The target is AvrRpt2, a cysteine protease avirulence protein from Burkholderia, and the binder is a nanobody. The site is a patch of helix with an adjoining strand and the loop that ends the target chain. Every structure and binding effect described here is computed rather than measured.

Target sequence: MVDVRLNVPMVDQSGVKKTKSGSKALKNACWYAAACMVSYFHRPGPRLGIPALWRADQGLPSSRIPDLCAVEGLMVLNQPTSITPEWLAKVLTDFGPIWAAGKFLDRPDESDTEIGHVIVVTGIRQRIVHYNDPEGLPARTMLLSTLDTGRHQPDGLLVKAPDCY

Starting nanobody, numbered sequentially along the chain: EVQLVESGGGLVQPGGSLTLSCAASGFTVSSYLMAWYRQAPGKKRELVAGIFTDGDAFYMDSVKGRFTISRDNAKNSVYLQMNSLRAEDTAVYYCATYIRNRLVNKFVWGQGTLVTVSS

The starting design is our first reference. Its CDR3 lies against target helix residues P66, C69 and A70 and strand residues M75 and V76. CDR2 covers target A52 and L53, while the framework reaches target L48, V71, C164 and Y165. Mutations always refer to the nanobody.

## Design 1: Y98W

Y98W enlarges a CDR3 tyrosine that rests against target P66, C69, A70, M75 and V76 and hydrogen-bonds to the V76 backbone. The design scores far below the reference, and no reliable binding mode emerges. Tryptophan may be too bulky for this niche between helix and strand, and it lacks the hydroxyl.

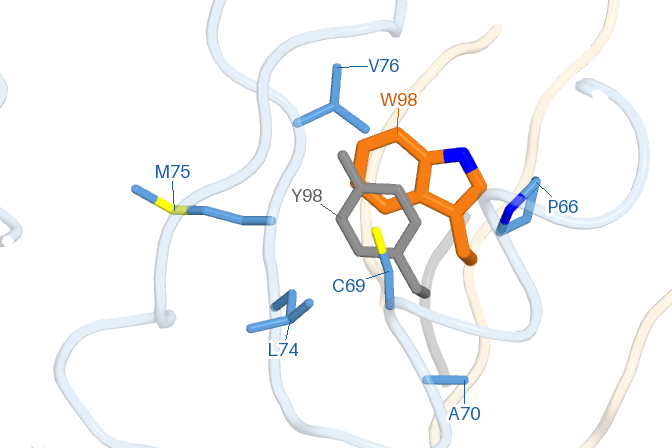
Y98W beside target P66, C69, A70 and V76, with the old side chain gray, the new one orange and target residues blue. These views use one predicted model apiece and draw its polar contacts as dashes; the text goes by what most predictions agree on, which may be fewer bonds.

## Design 2: Y98N

Y98N puts a small amide in place of the same ring and its link to target V76. This is predicted to destabilize the complex severely, leaving its geometry uncertain. Asparagine can hydrogen-bond, but is probably too short to reach the strand or fill the niche.

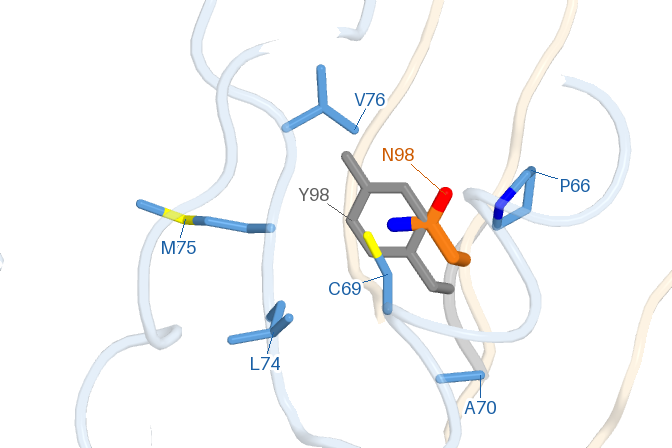
Y98N among target P66, C69, A70, M75 and V76.

## Design 3: I99L and R100Y

In CDR3, I99L alters a residue with no persistent target contact, and R100Y replaces an arginine lying against target V76 and D155. The pair scores above the reference and is carried forward. Y100 keeps both neighbours and adds target P66, L99 stays uninvolved, and nanobody M60 now meets target L48. A ring against proline is a plausible gain, though neither mutation is tested alone.

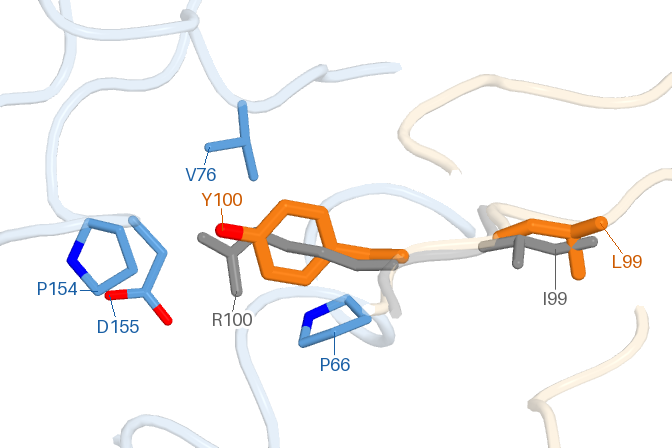
R100Y and I99L with target P66, V76, P154 and D155.

## Design 4: Y98L and F107S

Y98L replaces the tyrosine bonded to target V76, while F107S removes a CDR3 ring covering target C69, A70, G73 and C164. The result falls far below the reference. The nanobody cannot be placed reliably, perhaps because both aromatic groups around target C69 and A70 are gone.

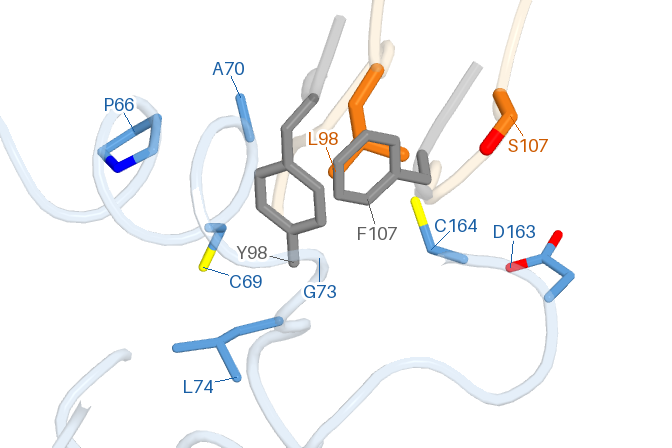
Y98L and F107S near target P66, C69, A70, G73 and C164.

## Design 5: Y98H and F107R

The same two rings, which share target C69 and A70, change through Y98H and F107R. Strong destabilization is predicted, with no dependable structure. Histidine has less reach than tyrosine, and arginine brings charge to a largely nonpolar patch; either could be responsible.

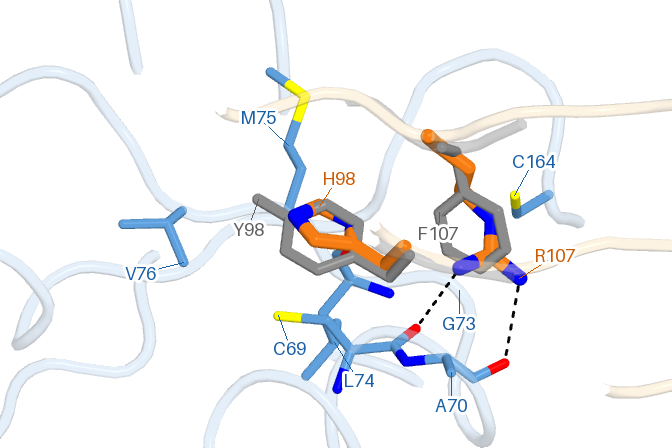
Y98H and F107R with target C69, A70, V76 and C164.

## Design 6: D56E and Y98G

D56E lengthens a CDR2 residue that only grazes target R55, and Y98G deletes the side chain spanning target P66 to V76. This design scores far below the reference and yields no trustworthy pose. The emptied niche is the likelier cause, given the single mutations at position 98.

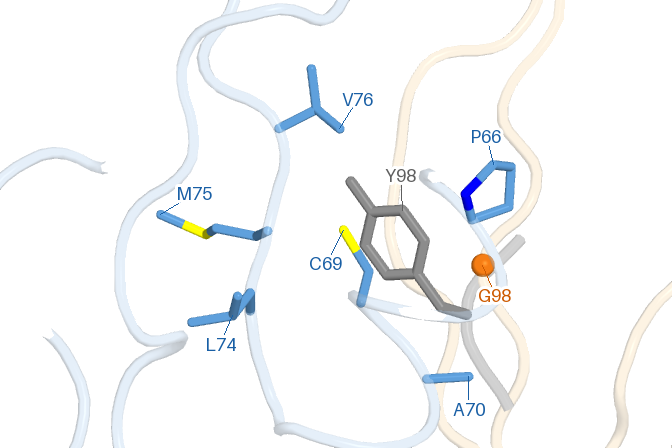
Y98G beside target P66, C69, A70, M75 and V76.

## Design 7: F52Y and F107I

F52Y adds a hydroxyl to the CDR2 ring touching target A52, L53 and R64; F107I puts a branched chain where a ring covers target G73 and C164. Together they are predicted to destabilize the complex greatly. The modelled arrangement is too uncertain to read contacts from, so the two effects remain entangled.

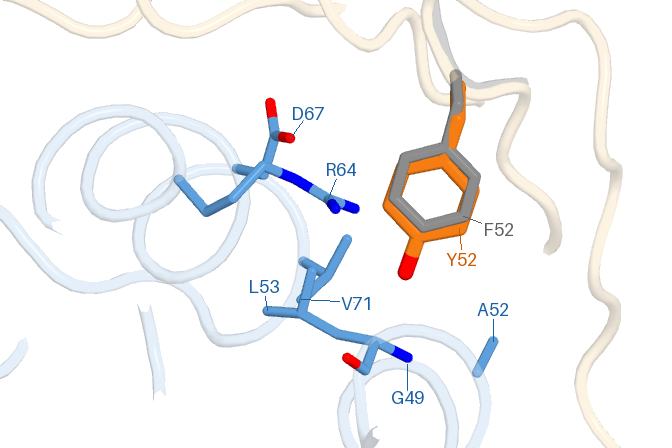
F52Y near target A52, L53, R64 and D67.

## Design 8: F58G and Y98W

F58G strips a CDR2 ring from target A52 and V71, while Y98W replaces the tyrosine bonded to target V76. The combination lands far below the reference, without a credible binding mode. Y98W alone does the same, so we learn little about position 58.

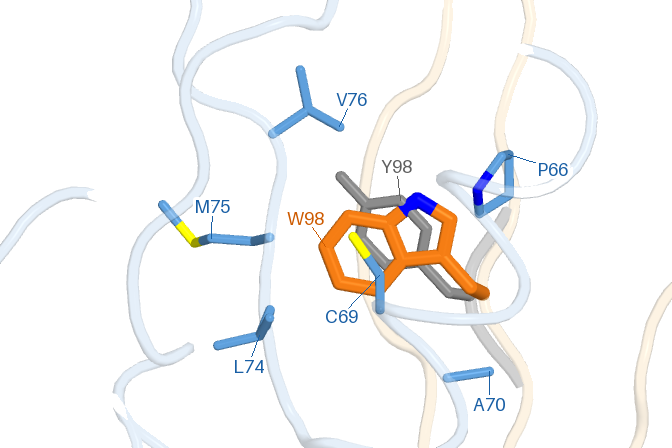
Y98W laid onto the reference pose, with target P66, C69, A70 and V76.

## Design 9: N105M and F107Y

N105M replaces a CDR3 amide that hydrogen-bonds to target N78 and the V76 backbone, and F107Y extends the ring over target G73. The design scores far below the reference. M105 touches target V76 but makes neither bond, whereas Y107 gains hydrogen bonds to the backbone of target C69 and L74. Those gains may not repay the loss of the amide, or burying the new hydroxyl may itself be costly.

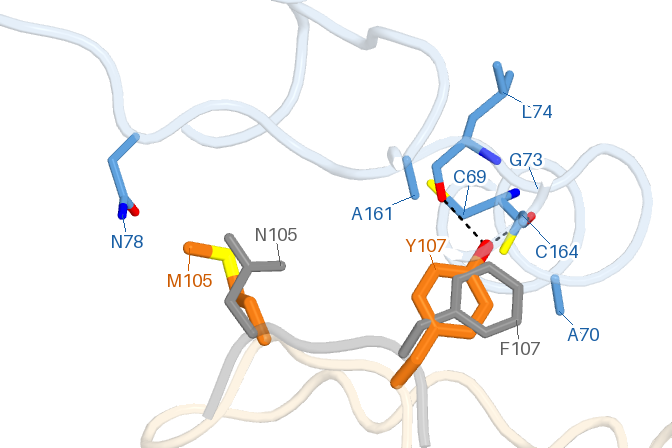
F107Y and N105M with target C69, G73, L74, N78 and C164.

## Design 10: F58L and F107M

F58L changes the ring on target A52 and V71, and F107M the ring on target C69, A70, G73 and C164. The prediction is a destabilized complex. Of those partners, L58 retains only A52 and M107 only A70. Thinner packing is the likely explanation, since a flexible methionine cannot easily reproduce a flat aromatic face, though either mutation could contribute.

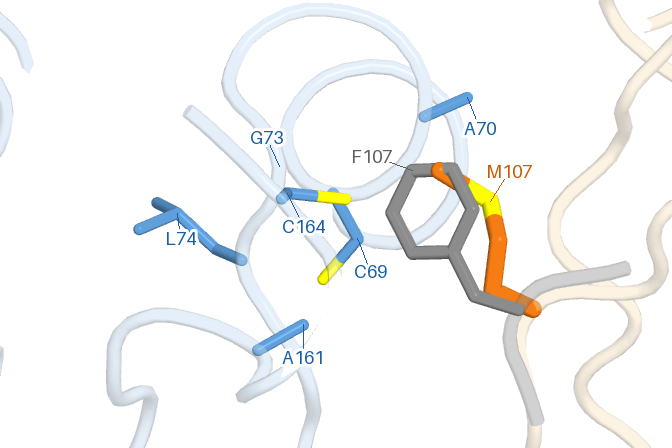
F107M beside target C69, A70, G73 and C164.

## Design 11: L33W and F58Y

L33W enlarges a CDR1 leucine contacting target D67 and V71, while F58Y makes the ring on target A52 and V71 more polar. This pair scores below the reference. W33 sits on target A70 and V71, Y58 merely brushes target L48, and framework L47 loses target V71. The larger side chains may be crowding the surface around that valine.

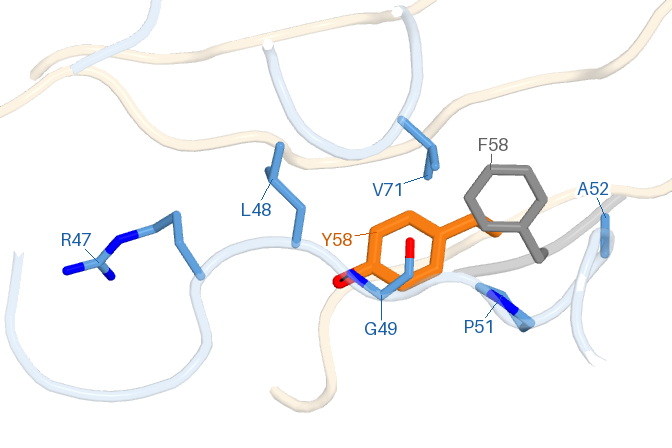
F58Y near target L48, G49, A52 and V71.

## Design 12: Y100L

Y100L exchanges the CDR3 ring lying against target P66, V76 and D155 for leucine. It is predicted to stabilize the complex and joins the reference. L100 touches only target P66; elsewhere, nanobody F107 gains target A161 and nanobody F52 loses target R64. A compact nonpolar contact with the proline seems sufficient, although the contacts do not show why it is preferred.

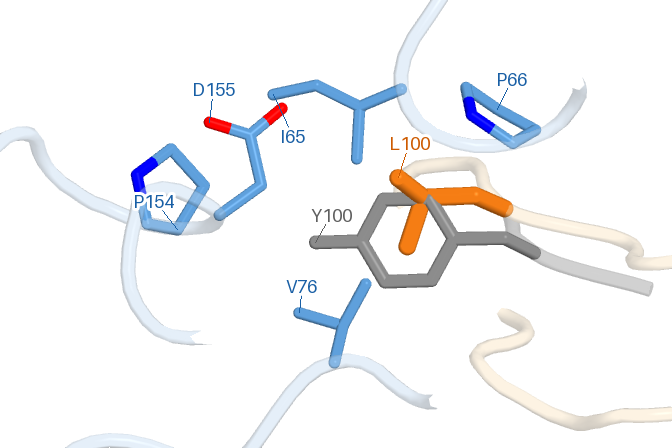
Y100L with target I65, P66, V76 and D155.

## Design 13: F52Y and Y98F

F52Y adds a hydroxyl beside target A52 and L53, and Y98F removes one from the residue bonded to target V76. The design comes in far below the reference. Y52 gains hydrogen bonds to the backbone of target A52 and L53, while F98 keeps all its packing partners but loses the bond to V76. That points to the Y98 hydroxyl, though F52Y is never tested alone and may share the cost.

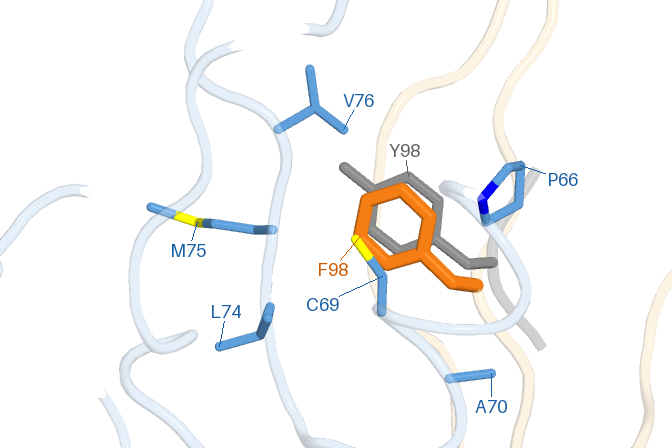
Y98F among target P66, C69, A70, M75 and V76.

## Design 14: L33Y and F107L

L33Y introduces a ring where leucine meets target D67 and V71; F107L removes one spanning target C69, A70, G73, A161 and C164. Marked destabilization is predicted, and the pose is unresolved. Crowding at position 33 and lost coverage at 107 are both plausible.

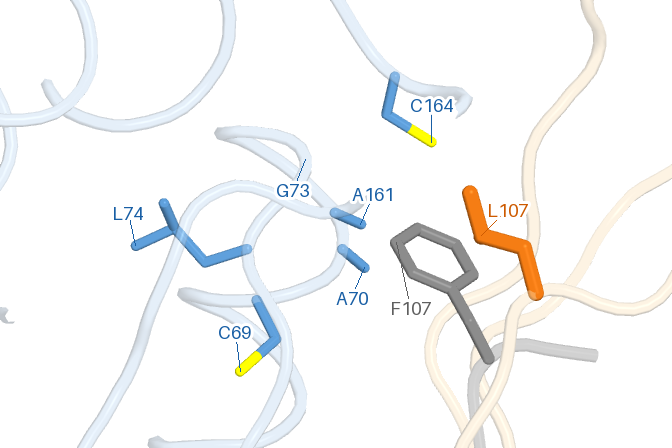
F107L beside target C69, A70, G73, A161 and C164.

## Design 15: V104L

V104L lengthens a CDR3 residue that has no lasting contact with the target. It scores about level with the reference and is not kept. Leucine also stays clear of the target, which probably explains the indifference.

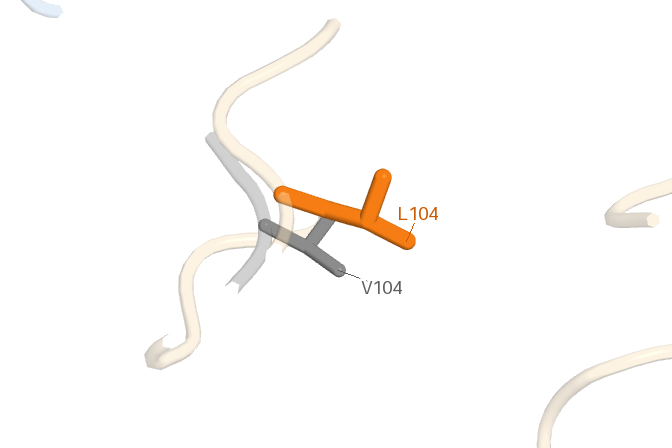
V104L, with no target residue close enough to draw.

## Design 16: F58L and V104I

F58L replaces the ring on target A52 and V71, this time alongside V104I at the noncontacting CDR3 position. The design scores above the reference, and both mutations are retained. L58 settles against target L48 and A52, while I104 remains off the interface. In the framework, Q39 gains a hydrogen bond to target D163, Y37 adds packing against target A70, and R45 meets target C164. The smaller leucine may let the framework seat more closely, but V104I could also contribute. The result suggests that F107M is the liability in design 10.

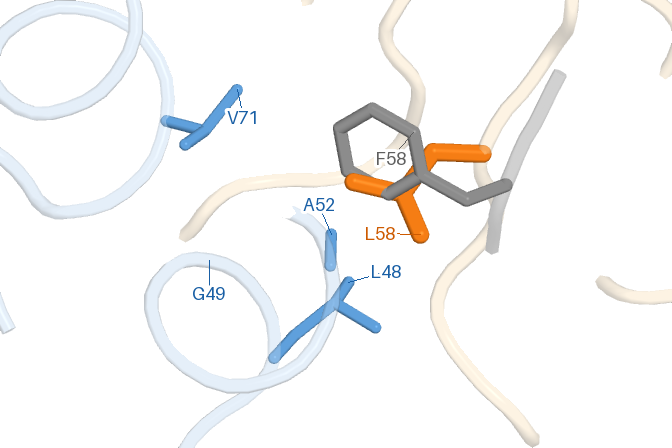
F58L with target L48, G49, A52 and V71.

## Design 17: L58I and Y59F

L58I moves the branch point of the side chain on target L48 and A52, and Y59F trims a CDR2 neighbour that only skims target L48. Predicted stability is essentially unchanged, so the reference stands. I58 trades target L48 for V71, F59 stays peripheral, and nanobody R45 loses target C164. This nonpolar patch appears to accept either isomer.

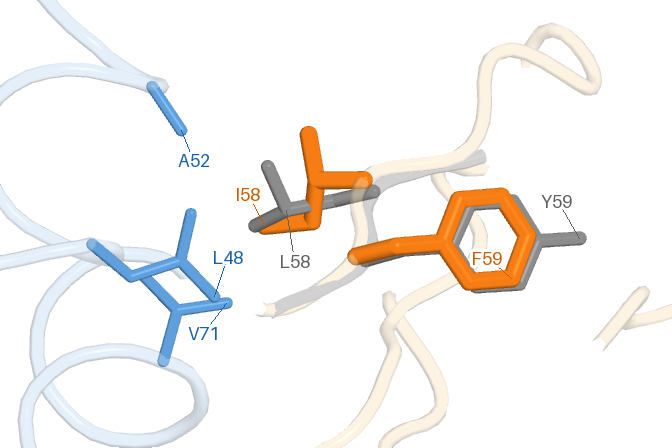
L58I and Y59F near target L48, A52 and V71.

## Design 18: Y98W and F107M

Y98W replaces the tyrosine bonded to target V76, and F107M the ring now covering target C69, A70, G73, L74 and A161. The pair scores far below the reference, with no convincing placement. Design 1 suggests that tryptophan alone could account for this.

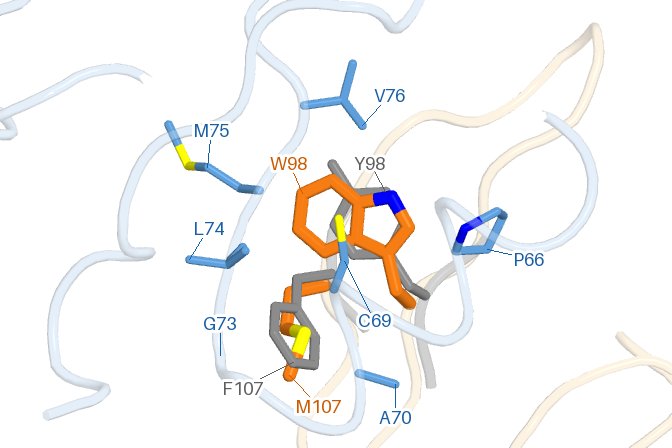
Y98W and F107M with target P66, C69, A70, G73 and V76.

## The resulting nanobody

Design 16 is the best overall and scores far above the start. It carries F58L, I99L, R100L and V104I, and its interface is predicted with confidence.

Final sequence: EVQLVESGGGLVQPGGSLTLSCAASGFTVSSYLMAWYRQAPGKKRELVAGIFTDGDALYMDSVKGRFTISRDNAKNSVYLQMNSLRAEDTAVYYCATYLLNRLINKFVWGQGTLVTVSS

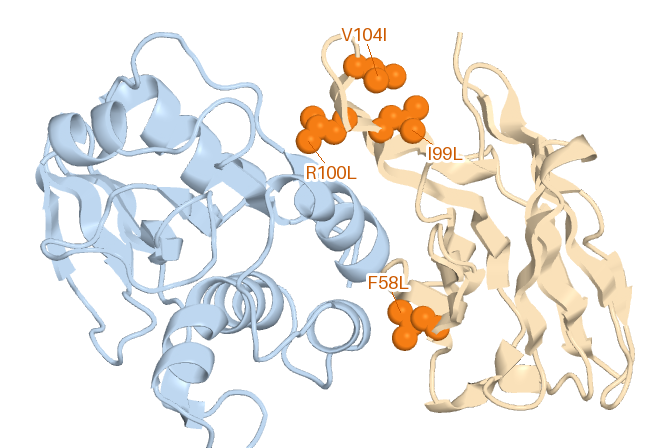
The whole final complex, with the target pale blue, the nanobody pale orange and side chains that differ from the start as orange spheres.

## What this target wants

The predictions favor two CDR3 rings around target C69 and A70. The clearest preference is for tyrosine at nanobody position 98, filling the space between helix and strand and bonding to the target V76 backbone. Phenylalanine at 107 and asparagine at 105 also appear worth preserving, although their replacements all come with a second mutation.

Around that core, the models favor moderately sized nonpolar side chains: leucine at 100 against target P66, leucine or isoleucine at 58 against target A52, and leucine at 33 against target V71. Nanobody F52 covers target L53, while the framework bonds to the target backbone through Y37 and holds the target's D163 to Y165 loop.

The changes to avoid, by these predictions, are any replacement of nanobody Y98 and, less certainly, altering F107, enlarging L33 or adding hydroxyls at 52 and 58. Extra contacts are an unreliable guide here, since designs that gain hydrogen bonds elsewhere while losing one to target V76 score far below the reference.